The target is an EfeO-type cupredoxin-like domain-containing protein from Alphaproteobacteria: MLYFMICALAAALPAYAGGFVEVDLIIKDHKFHPETLKLPAGKKIRITVHNQDSTIEEFESIDLKREKIVLGNSKARVILAPLKPGTYKFFGEFHEETAQGKIVVEQETGKDV

The starting binder is a nanobody: EVQLVESGGGLVKPGGSLRLSCAASGRISSDLKMAWFRQAPGKEREFVSAILTEGATKYADSVKGRFTISRDNAKNSLYLQMNSLRAEDTAVYYCAAILRFAPARRPENYAYWGQGTLVTVSS

Here is the predicted structure of the unmutated complex.
């Protein structure tokens, strides 16, 4: 329990545990929450997609070249290689009109140190 | 290149059944989304059903519970079992395929199309 609380806290510490930046994405009411994920550039990312709806969904993105079915009331993981700064759109194949989102990748600032 | 050929259309009475087949030449691996579309006289081509790269299926609301899409990768074939047919199902039925990552309901995303097979539901 304590390790999960630490992983849920501020962005940097949980990321170090597996060499991945860990992030959660929720599907509820046929929408992604949050609709915008802010993630660091140059890091491997593991997204755990939690489907809290009873209906099937599919996380899908042309920009990321990823697709993953997420069964109702279940979860799935999406692994991303390190990304350059930019915006990467994704959608839900089964509820395209409501299930929309994006990942905004920003360069970590090391210049000001 | 993928070539798609539909078969199994014909005349059937309301309440009847038909099974459409789509034979593919070339590669129809799990990397393709495959779909059935239909076009009634004087109407736009509309989505009927799709099978996604991971095997999940989608249906237009008008055919849910009556139509079943399936794929046999060993035979390079897509099927549409149509039950409880209605006059409104009269159309030319098209098999289509696209590569992954594009929305399956939109006909403009499909790169490969068959010639179509006519289904007529009439007394």
């Amino acid at each position: 329990m304590l390790y999960f609380m630490i992983c849920a806290l501020a962005a940097a510490l949980p990321a170090y545990a597996g060499g991945f930046v860990e992030v959660d994405l929720i599907i509820k009411d046929h929408k992604f929450h949050p609709e915008t994920l802010k993630l660091p550039a140059g890091k491997k990312i593991r997204i755990t997609v939690h489907n809290q709806d009873s209906t099937i969904e599919e996380f899908e993105s042309i920009d990321l070249k990823r697709e993953k079915i997420v069964l109702g009331n279940s979860k799935a993981r999406v692994i991303l290689a390190p990304l350059k700064p930019g915006t990467y759109k994704f959608f839900g194949e089964f509820h395209e009109e409501t299930a929309q989102g994006k990942i905004v990748v920003e360069q970590e600032t090391g210049k000001d140190v | 290149e993928v070539q798609l050929v539909e078969s199994g259309g014909g005349l059937v009475k309301p309440g009847g059944s038909l099974r459409l087949s789509c034979a593919a030449s070339g590669r129809i691996s799990s990397d393709l989304k495959m779909a059935w579309f239909r076009q009634a006289p004087g109407k736009e081509r509309e989505f009927v059903s799709a099978i996604l790269t991971e095997g999940a299926t989608k249906y237009a609301d008008s055919v849910k519970g009556r139509f079943t899409i399936s794929r046999d990768n060993a035979k390079n074939s897509l099927y549409l079992q149509m039950n409880s047919l209605r006059a409104e199902d009269t159309a030319v039925y098209y098999c289509a395929a696209i590569l992954r990552f594009a929305p399956a309901r939109r006909p403009e995303n499909y790169a490969y199309w068959g010639q179509g097979t006519l289904v007529t539901v009439s007394s």

Numbering runs sequentially along each chain, with no antibody scheme. All structures and binding effects described here come from computation, and none has been measured.

The target site mixes charged and nonpolar side chains. Its strands supply E58, E60, S61, K65 through I69, and F91, while loops supply I62, E93, F94 and E96. At the start, binder K33 in CDR1 forms salt bridges with target E60 and E93. CDR2 meets target E67, I69, E93 and F94, and CDR3 reaches from the E60–E67 stretch to F91, E93 and E96. This design is the first lead.

## Candidate 1: T53N and F101Y

What happens when T53N puts an amide in CDR2 and F101Y adds a hydroxyl to a CDR3 ring?

Result: Predicted binding is stronger, and this becomes the current lead. N53 keeps the hydrogen bond to target E67 and also rests against it. Y101 preserves the phenylalanine's contacts, adds target S61 and hydrogen bonds to the K65 backbone. Both mutations add contact, so either may contribute.

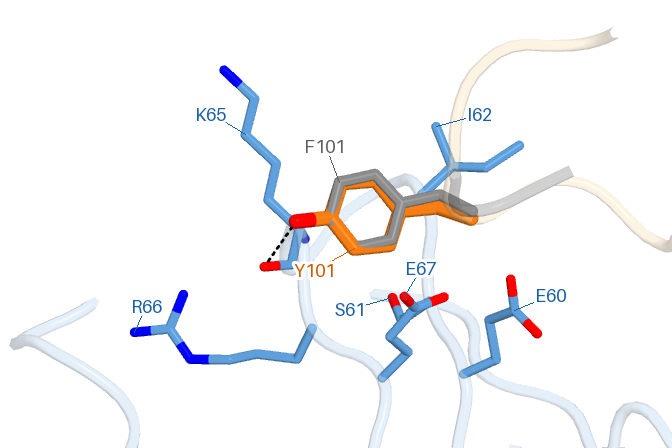
F101Y beside target E60, S61, I62 and K65–E67, with the old side chain gray, the new one orange and target residues blue. Each close-up shows one of several predicted models, with close polar atoms joined by dashes; some don't hold up in repeat predictions, and the text doesn't count them.

## Candidate 2: N53D and A104Y

How does the binder respond to a negative charge from N53D and a large CDR3 ring from A104Y?

Result: It is far less likely to bind, by the model, and the lead stands. No reliable complex emerges. Aspartate may repel target E67, or tyrosine may crowd the place where the A104 backbone bonds to target E93.

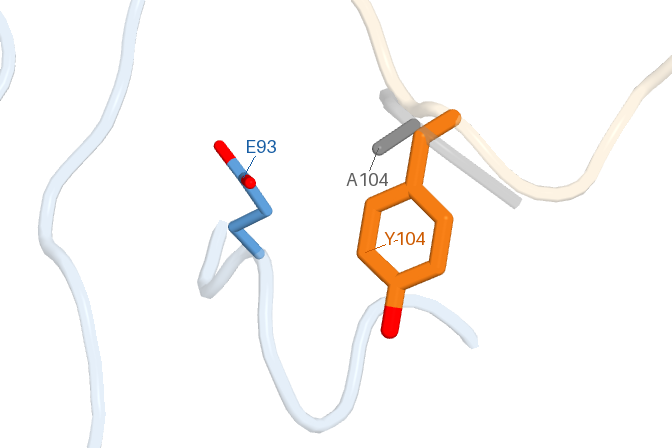
A104Y with target E93.

## Candidate 3: T57L and R100K

T57L makes a CDR2 position more hydrophobic, and R100K exchanges one positive CDR3 residue for another. What follows?

Result: Predicted affinity is about unchanged, and neither mutation is kept. Position 57 only grazes target F94 either way. K100 loses arginine's salt bridge and packing with target E67, but binder K33 gains a bridge to that glutamate, which may compensate.

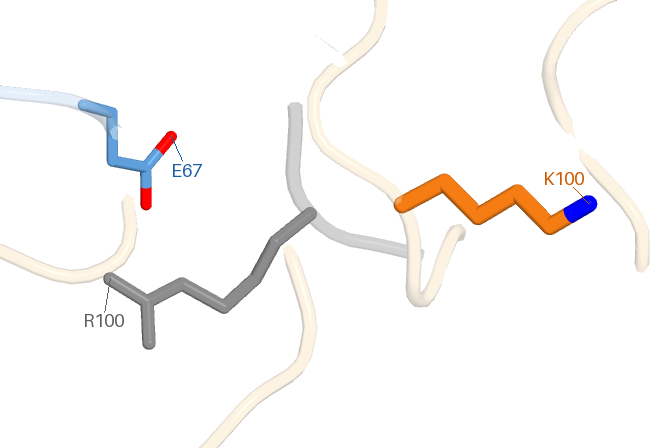
R100K with target E67.

## Candidate 4: K33L and R105H

What comes of replacing two positive residues, through K33L in CDR1 and R105H in CDR3?

Result: Predicted binding is much weaker, so both are dropped. The model cannot place this binder with confidence. R105 only skims target E93 and E96, whereas K33 pairs with target E60 and E93. Leucine cannot form those salt bridges, making K33L the likelier cause, though it is not tested alone.

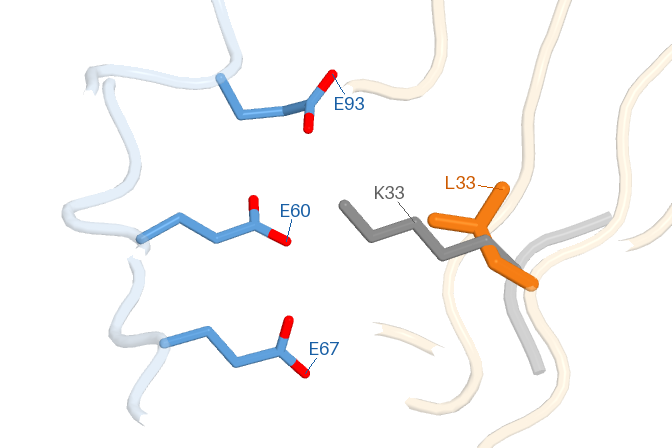
K33L laid onto the earlier design's pose, with target E60, E67 and E93.

## Candidate 5: Y101K and A104R

What if Y101K and A104R add two positive charges to CDR3?

Result: Predicted affinity falls sharply, and the lead stays. With no trustworthy structure, the cause is uncertain. Lysine removes the ring lying across target I62 and K65–E67, and arginine may not fit beside target E93. Opposite charge alone seems insufficient on this glutamate-rich surface.

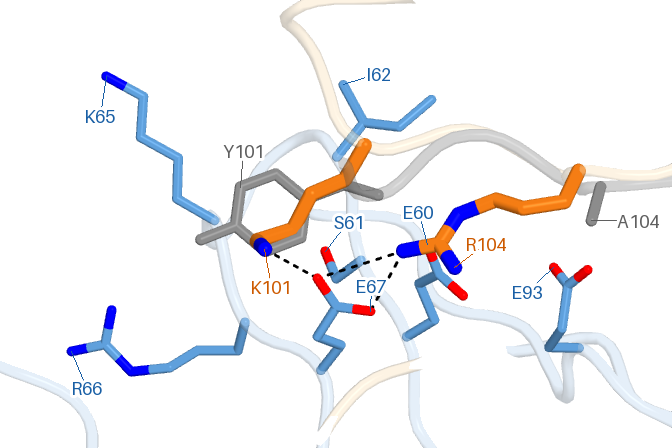
Y101K and A104R with target E60–I62, K65–E67 and E93.

## Candidate 6: P103S and R105S

How do two small polar side chains in CDR3, from P103S and R105S, affect binding?

Result: This candidate is expected to be a stronger binder and takes the lead. S103 retains proline's contact with target F91 and trades packing against E96 for a hydrogen bond. S105 also bonds to target E96, which arginine only brushed. Short hydroxyl groups appear well placed for this carboxylate. Contacts shift elsewhere too: binder K33 gains a salt bridge to target E67, and the Y101 backbone bond moves from target E60 to E67.

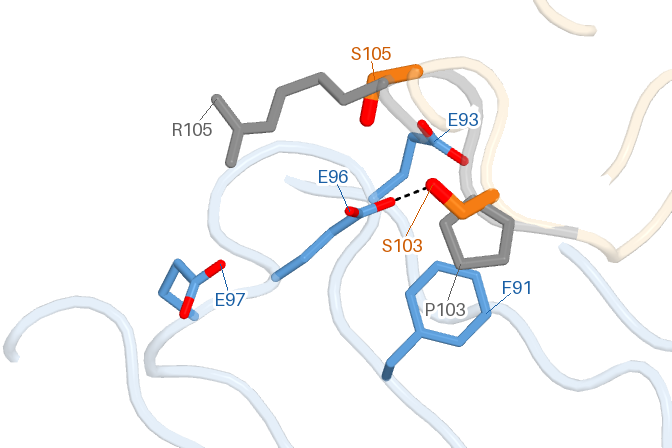
P103S and R105S with target F91, E93, E96 and E97.

## Candidate 7: I98A and A102V

I98A shrinks one nonpolar CDR3 residue while A102V enlarges another. What is the net effect?

Result: Predicted affinity rises, and both mutations carry forward. Position 98 has no lasting target contact before or after. V102 makes a backbone hydrogen bond to target E60, where alanine had only a glancing contact. Binder L52 gains packing against target E93, while N53 loses its bond to target E67. Since valine bonds through its backbone, the benefit may come from loop shape.

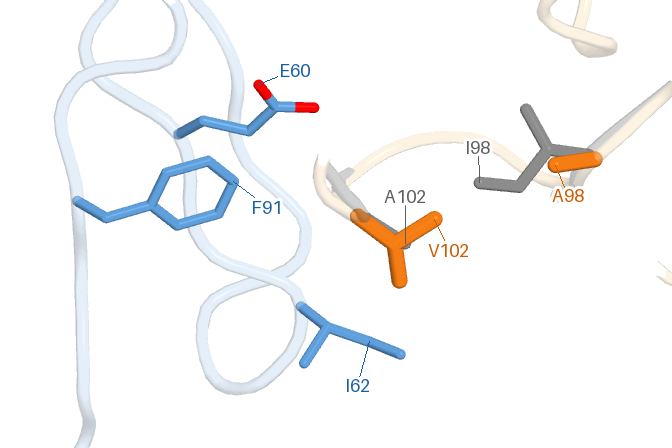
A102V and I98A with target E60, I62 and F91.

## Candidate 8: T57W and K58H

What do neighboring rings in CDR2, introduced by T57W and K58H, do?

Result: Predicted binding is weaker, and the current lead remains. Despite its size, W57 hardly reaches target F94. H58 still lies against F94 and hydrogen bonds to target E93, but lysine's salt bridges to E93 and E96 are gone. A mostly neutral histidine probably suits these acids less, although CDR3 also loses backbone bonds to target E60 and I62.

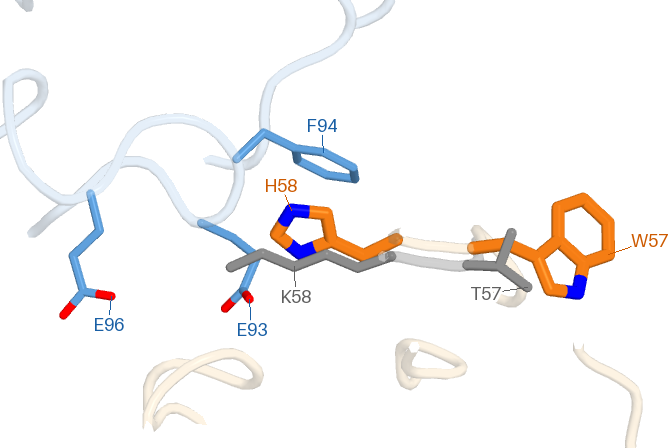
K58H and T57W with target E93, F94 and E96.

## Candidate 9: N53A

What happens when N53A alone trims this CDR2 side chain to a methyl group?

Result: Predicted binding holds about level, and the lead keeps N53. Contact with target E67 becomes faint. Asparagine has already lost its hydrogen bond there, which may explain why removing the amide matters little.

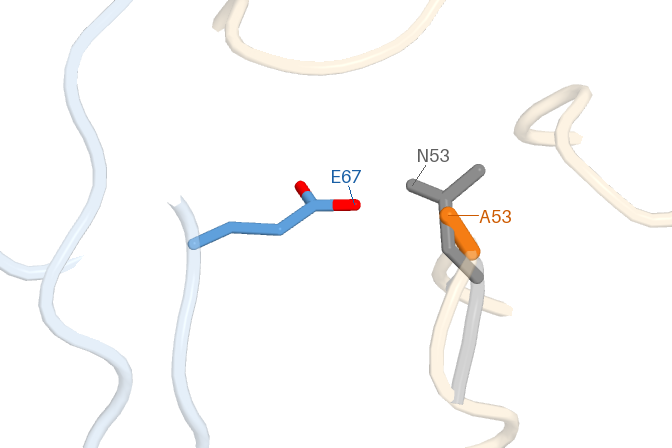
N53A with target E67.

## Candidate 10: E54R and Y101N

How does a CDR2 charge reversal, E54R, fare alongside the smaller CDR3 side chain of Y101N?

Result: The candidate is expected to be a much weaker binder and is set aside. R54 removes a close approach of like charges at target E58, but gives up packing and a backbone hydrogen bond at target I69. N101 only brushes the stretch that tyrosine covers. Either loss could be responsible.

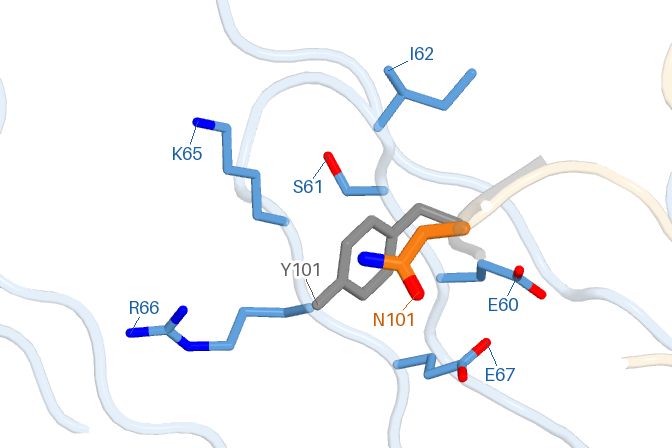
Y101N with target E60–I62 and K65–E67.

## Candidate 11: E54V and R100H

What if E54V makes that CDR2 position nonpolar while R100H puts histidine in CDR3?

Result: Predicted affinity falls steeply, and neither is kept. V54 loses glutamate's hold on target I69, including the bond to its backbone. H100 still contacts target E67, but with a hydrogen bond in place of a salt bridge. These losses apparently outweigh any relief of repulsion from target E58.

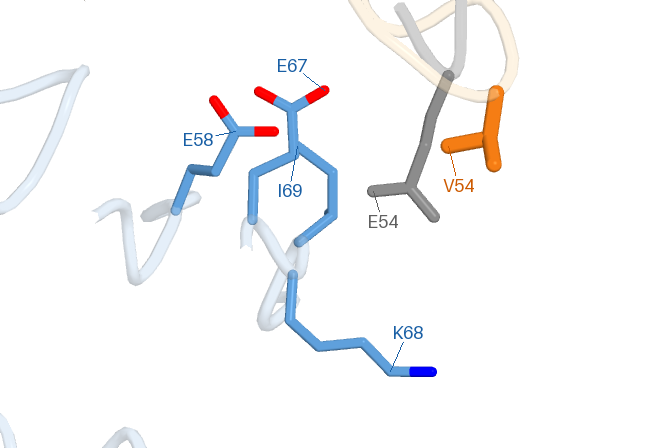
E54V with target E58, E67, K68 and I69.

## Candidate 12: R100H and Y101R

Together, R100H and Y101R move arginine one step along CDR3. Where does that leave binding?

Result: By the model, binding is far less likely, so the lead is unchanged. R101 takes over the salt bridge to target E67, and H100 settles against target I62. However, tyrosine's backbone bonds and much of its packing vanish, suggesting that a charge pair cannot replace that broad fit.

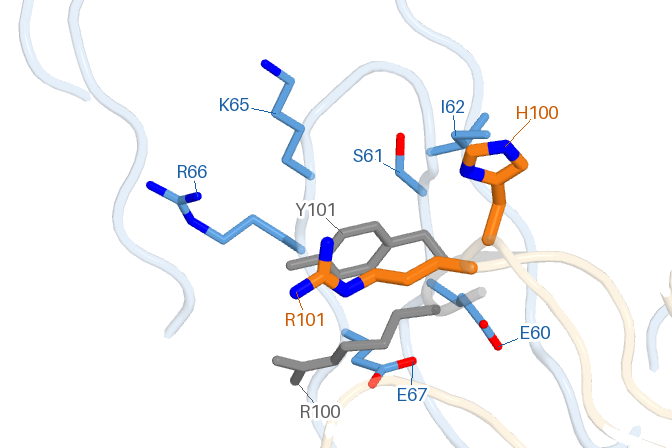
Y101R and R100H with target E60–I62 and K65–E67.

## Candidate 13: R100K and S105H

How does R100K behave when paired with S105H, a larger residue later in CDR3?

Result: Predicted binding weakens, and both are discarded. K100 touches target E67 without a salt bridge. H105 loses serine's hydrogen bond to target E96, and binder K58 also loses its bridge to E96. The tolerance of R100K in candidate 3 casts suspicion on S105H, but the lead has changed since then.

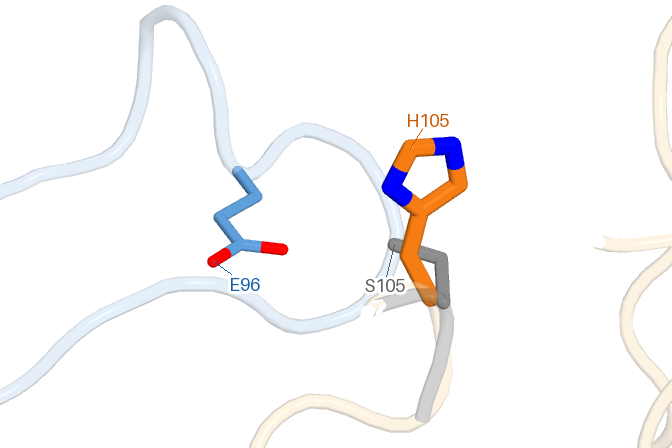
S105H with target E96.

## Candidate 14: Y101V and S103F

What follows when Y101V removes an aromatic ring from CDR3 and S103F adds one nearby?

Result: A far weaker binder is expected, and the lead stands. The model finds no convincing arrangement. Valine probably cannot span tyrosine's patch, while phenylalanine cannot make serine's hydrogen bond to target E96 and may crowd target F91.

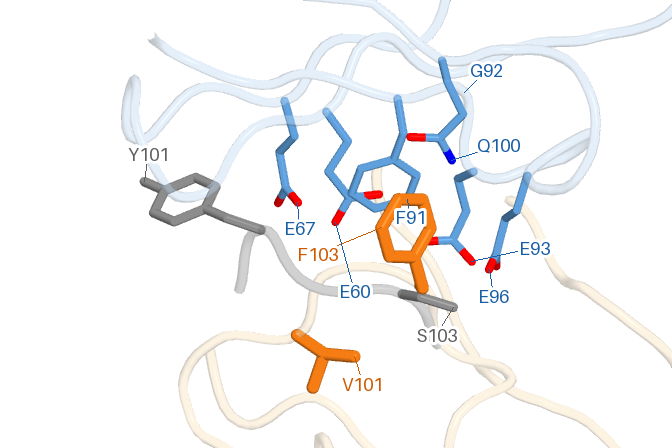
Y101V and S103F laid onto the earlier design's pose, with target E60, E67, F91–E93, E96 and Q100.

## Candidate 15: S103R

What does S103R alone do by placing a positive CDR3 side chain near target E96?

Result: Predicted affinity drops greatly, so serine stays. Arginine lies against target F91 and E96 but forms no salt bridge, and the hydrogen bond is lost. Size and geometry seem to matter more than charge here.

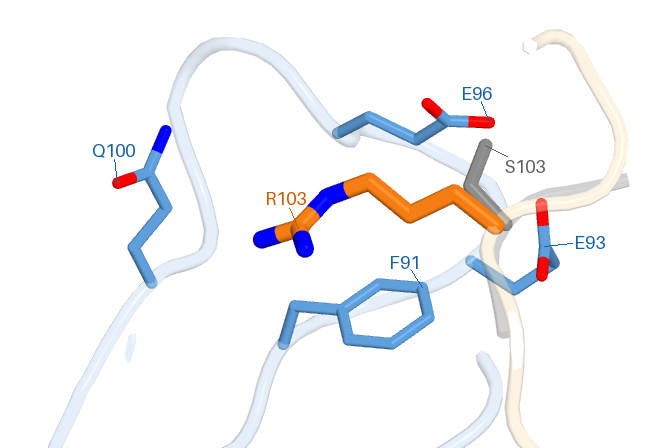
S103R with target F91, E93, E96 and Q100.

## Candidate 16: N53A and G55D

What happens when N53A is combined with G55D, which replaces a flexible CDR2 glycine with aspartate?

Result: Predicted binding is stronger, giving a new lead. A53 rests against target E67 as asparagine did, and position 55 makes no persistent target contact in either form. Because N53A alone is neutral on the same lead, G55D appears to make the difference, at least alongside A53. The contacts do not explain why.

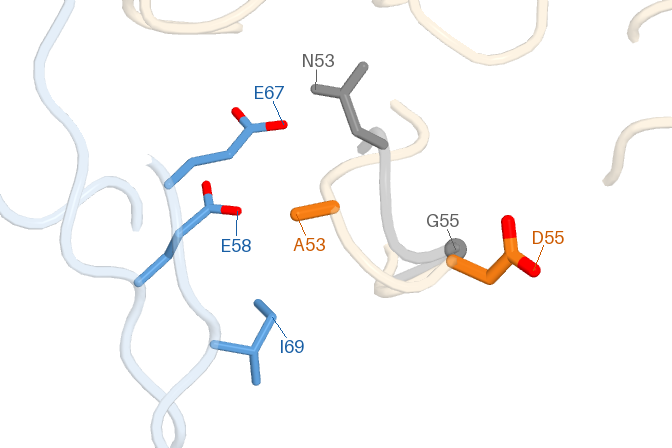
N53A and G55D with target E58, E67 and I69.

## Candidate 17: A111I

How does A111I, a bulkier hydrophobic residue near the end of CDR3, affect the design?

Result: It is more likely to bind, by the model, and the mutation is kept. Neither residue holds a target contact. Elsewhere, binder R100 loses packing against target E67, and V102 loses its backbone bond to target E60. The contacts leave the gain unexplained, though isoleucine might support the loop internally.

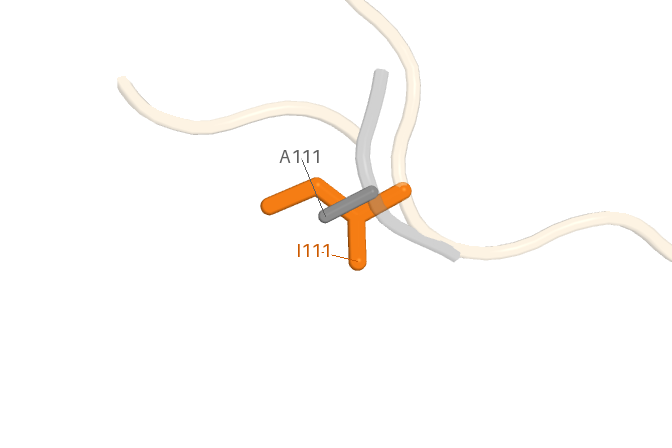
A111I, with no target residue close enough to draw.

## The final design and what the target favors

Candidate 17 is the best overall: EVQLVESGGGLVKPGGSLRLSCAASGRISSDLKMAWFRQAPGKEREFVSAILAEDATKYADSVKGRFTISRDNAKNSLYLQMNSLRAEDTAVYYCAAALRYVSASRPENYIYWGQGTLVTVSS

It carries T53A, G55D, I98A, F101Y, A102V, P103S, R105S and A111I. Its predicted binding is far stronger than the starting design's, and its interface is modelled with confidence.

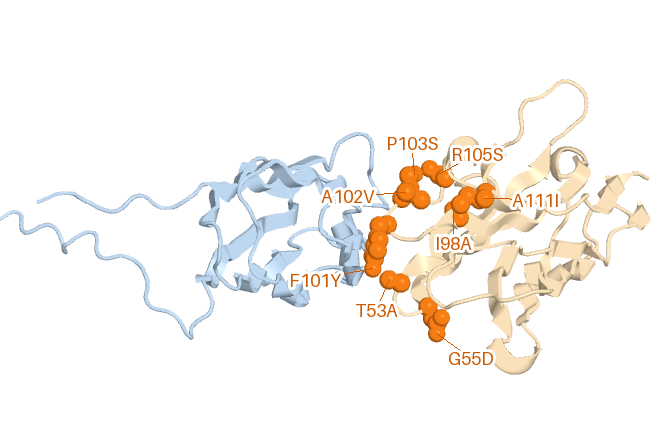
The final complex, with the target pale blue, the binder pale orange and side chains that differ from the start as orange spheres.

The predictions favor positive side chains placed precisely against target glutamates: binder K33 with E60 and E93, K58 with E93, and R100 with E67. They favor an aromatic residue at binder 101, where tyrosine covers target S61, I62 and K65–E67. Small residues suit binder 103–105, with the serines bonding to target E96 and the A104 backbone to target E93. In CDR2, nonpolar L52 lies against target E93 and F94, while E54 holds target I69 and, in the final complex, pairs with target K68. Positions outside the interface, such as binder 55 and 111, can also raise predicted affinity.

The predictions argue against bulky residues at binder 103–105, losing the ring at 101, and removing the existing charges at 33, 54, 58 or 100. Of these warnings, only the one against S103R rests on a single mutation; the others are inferred from pairs.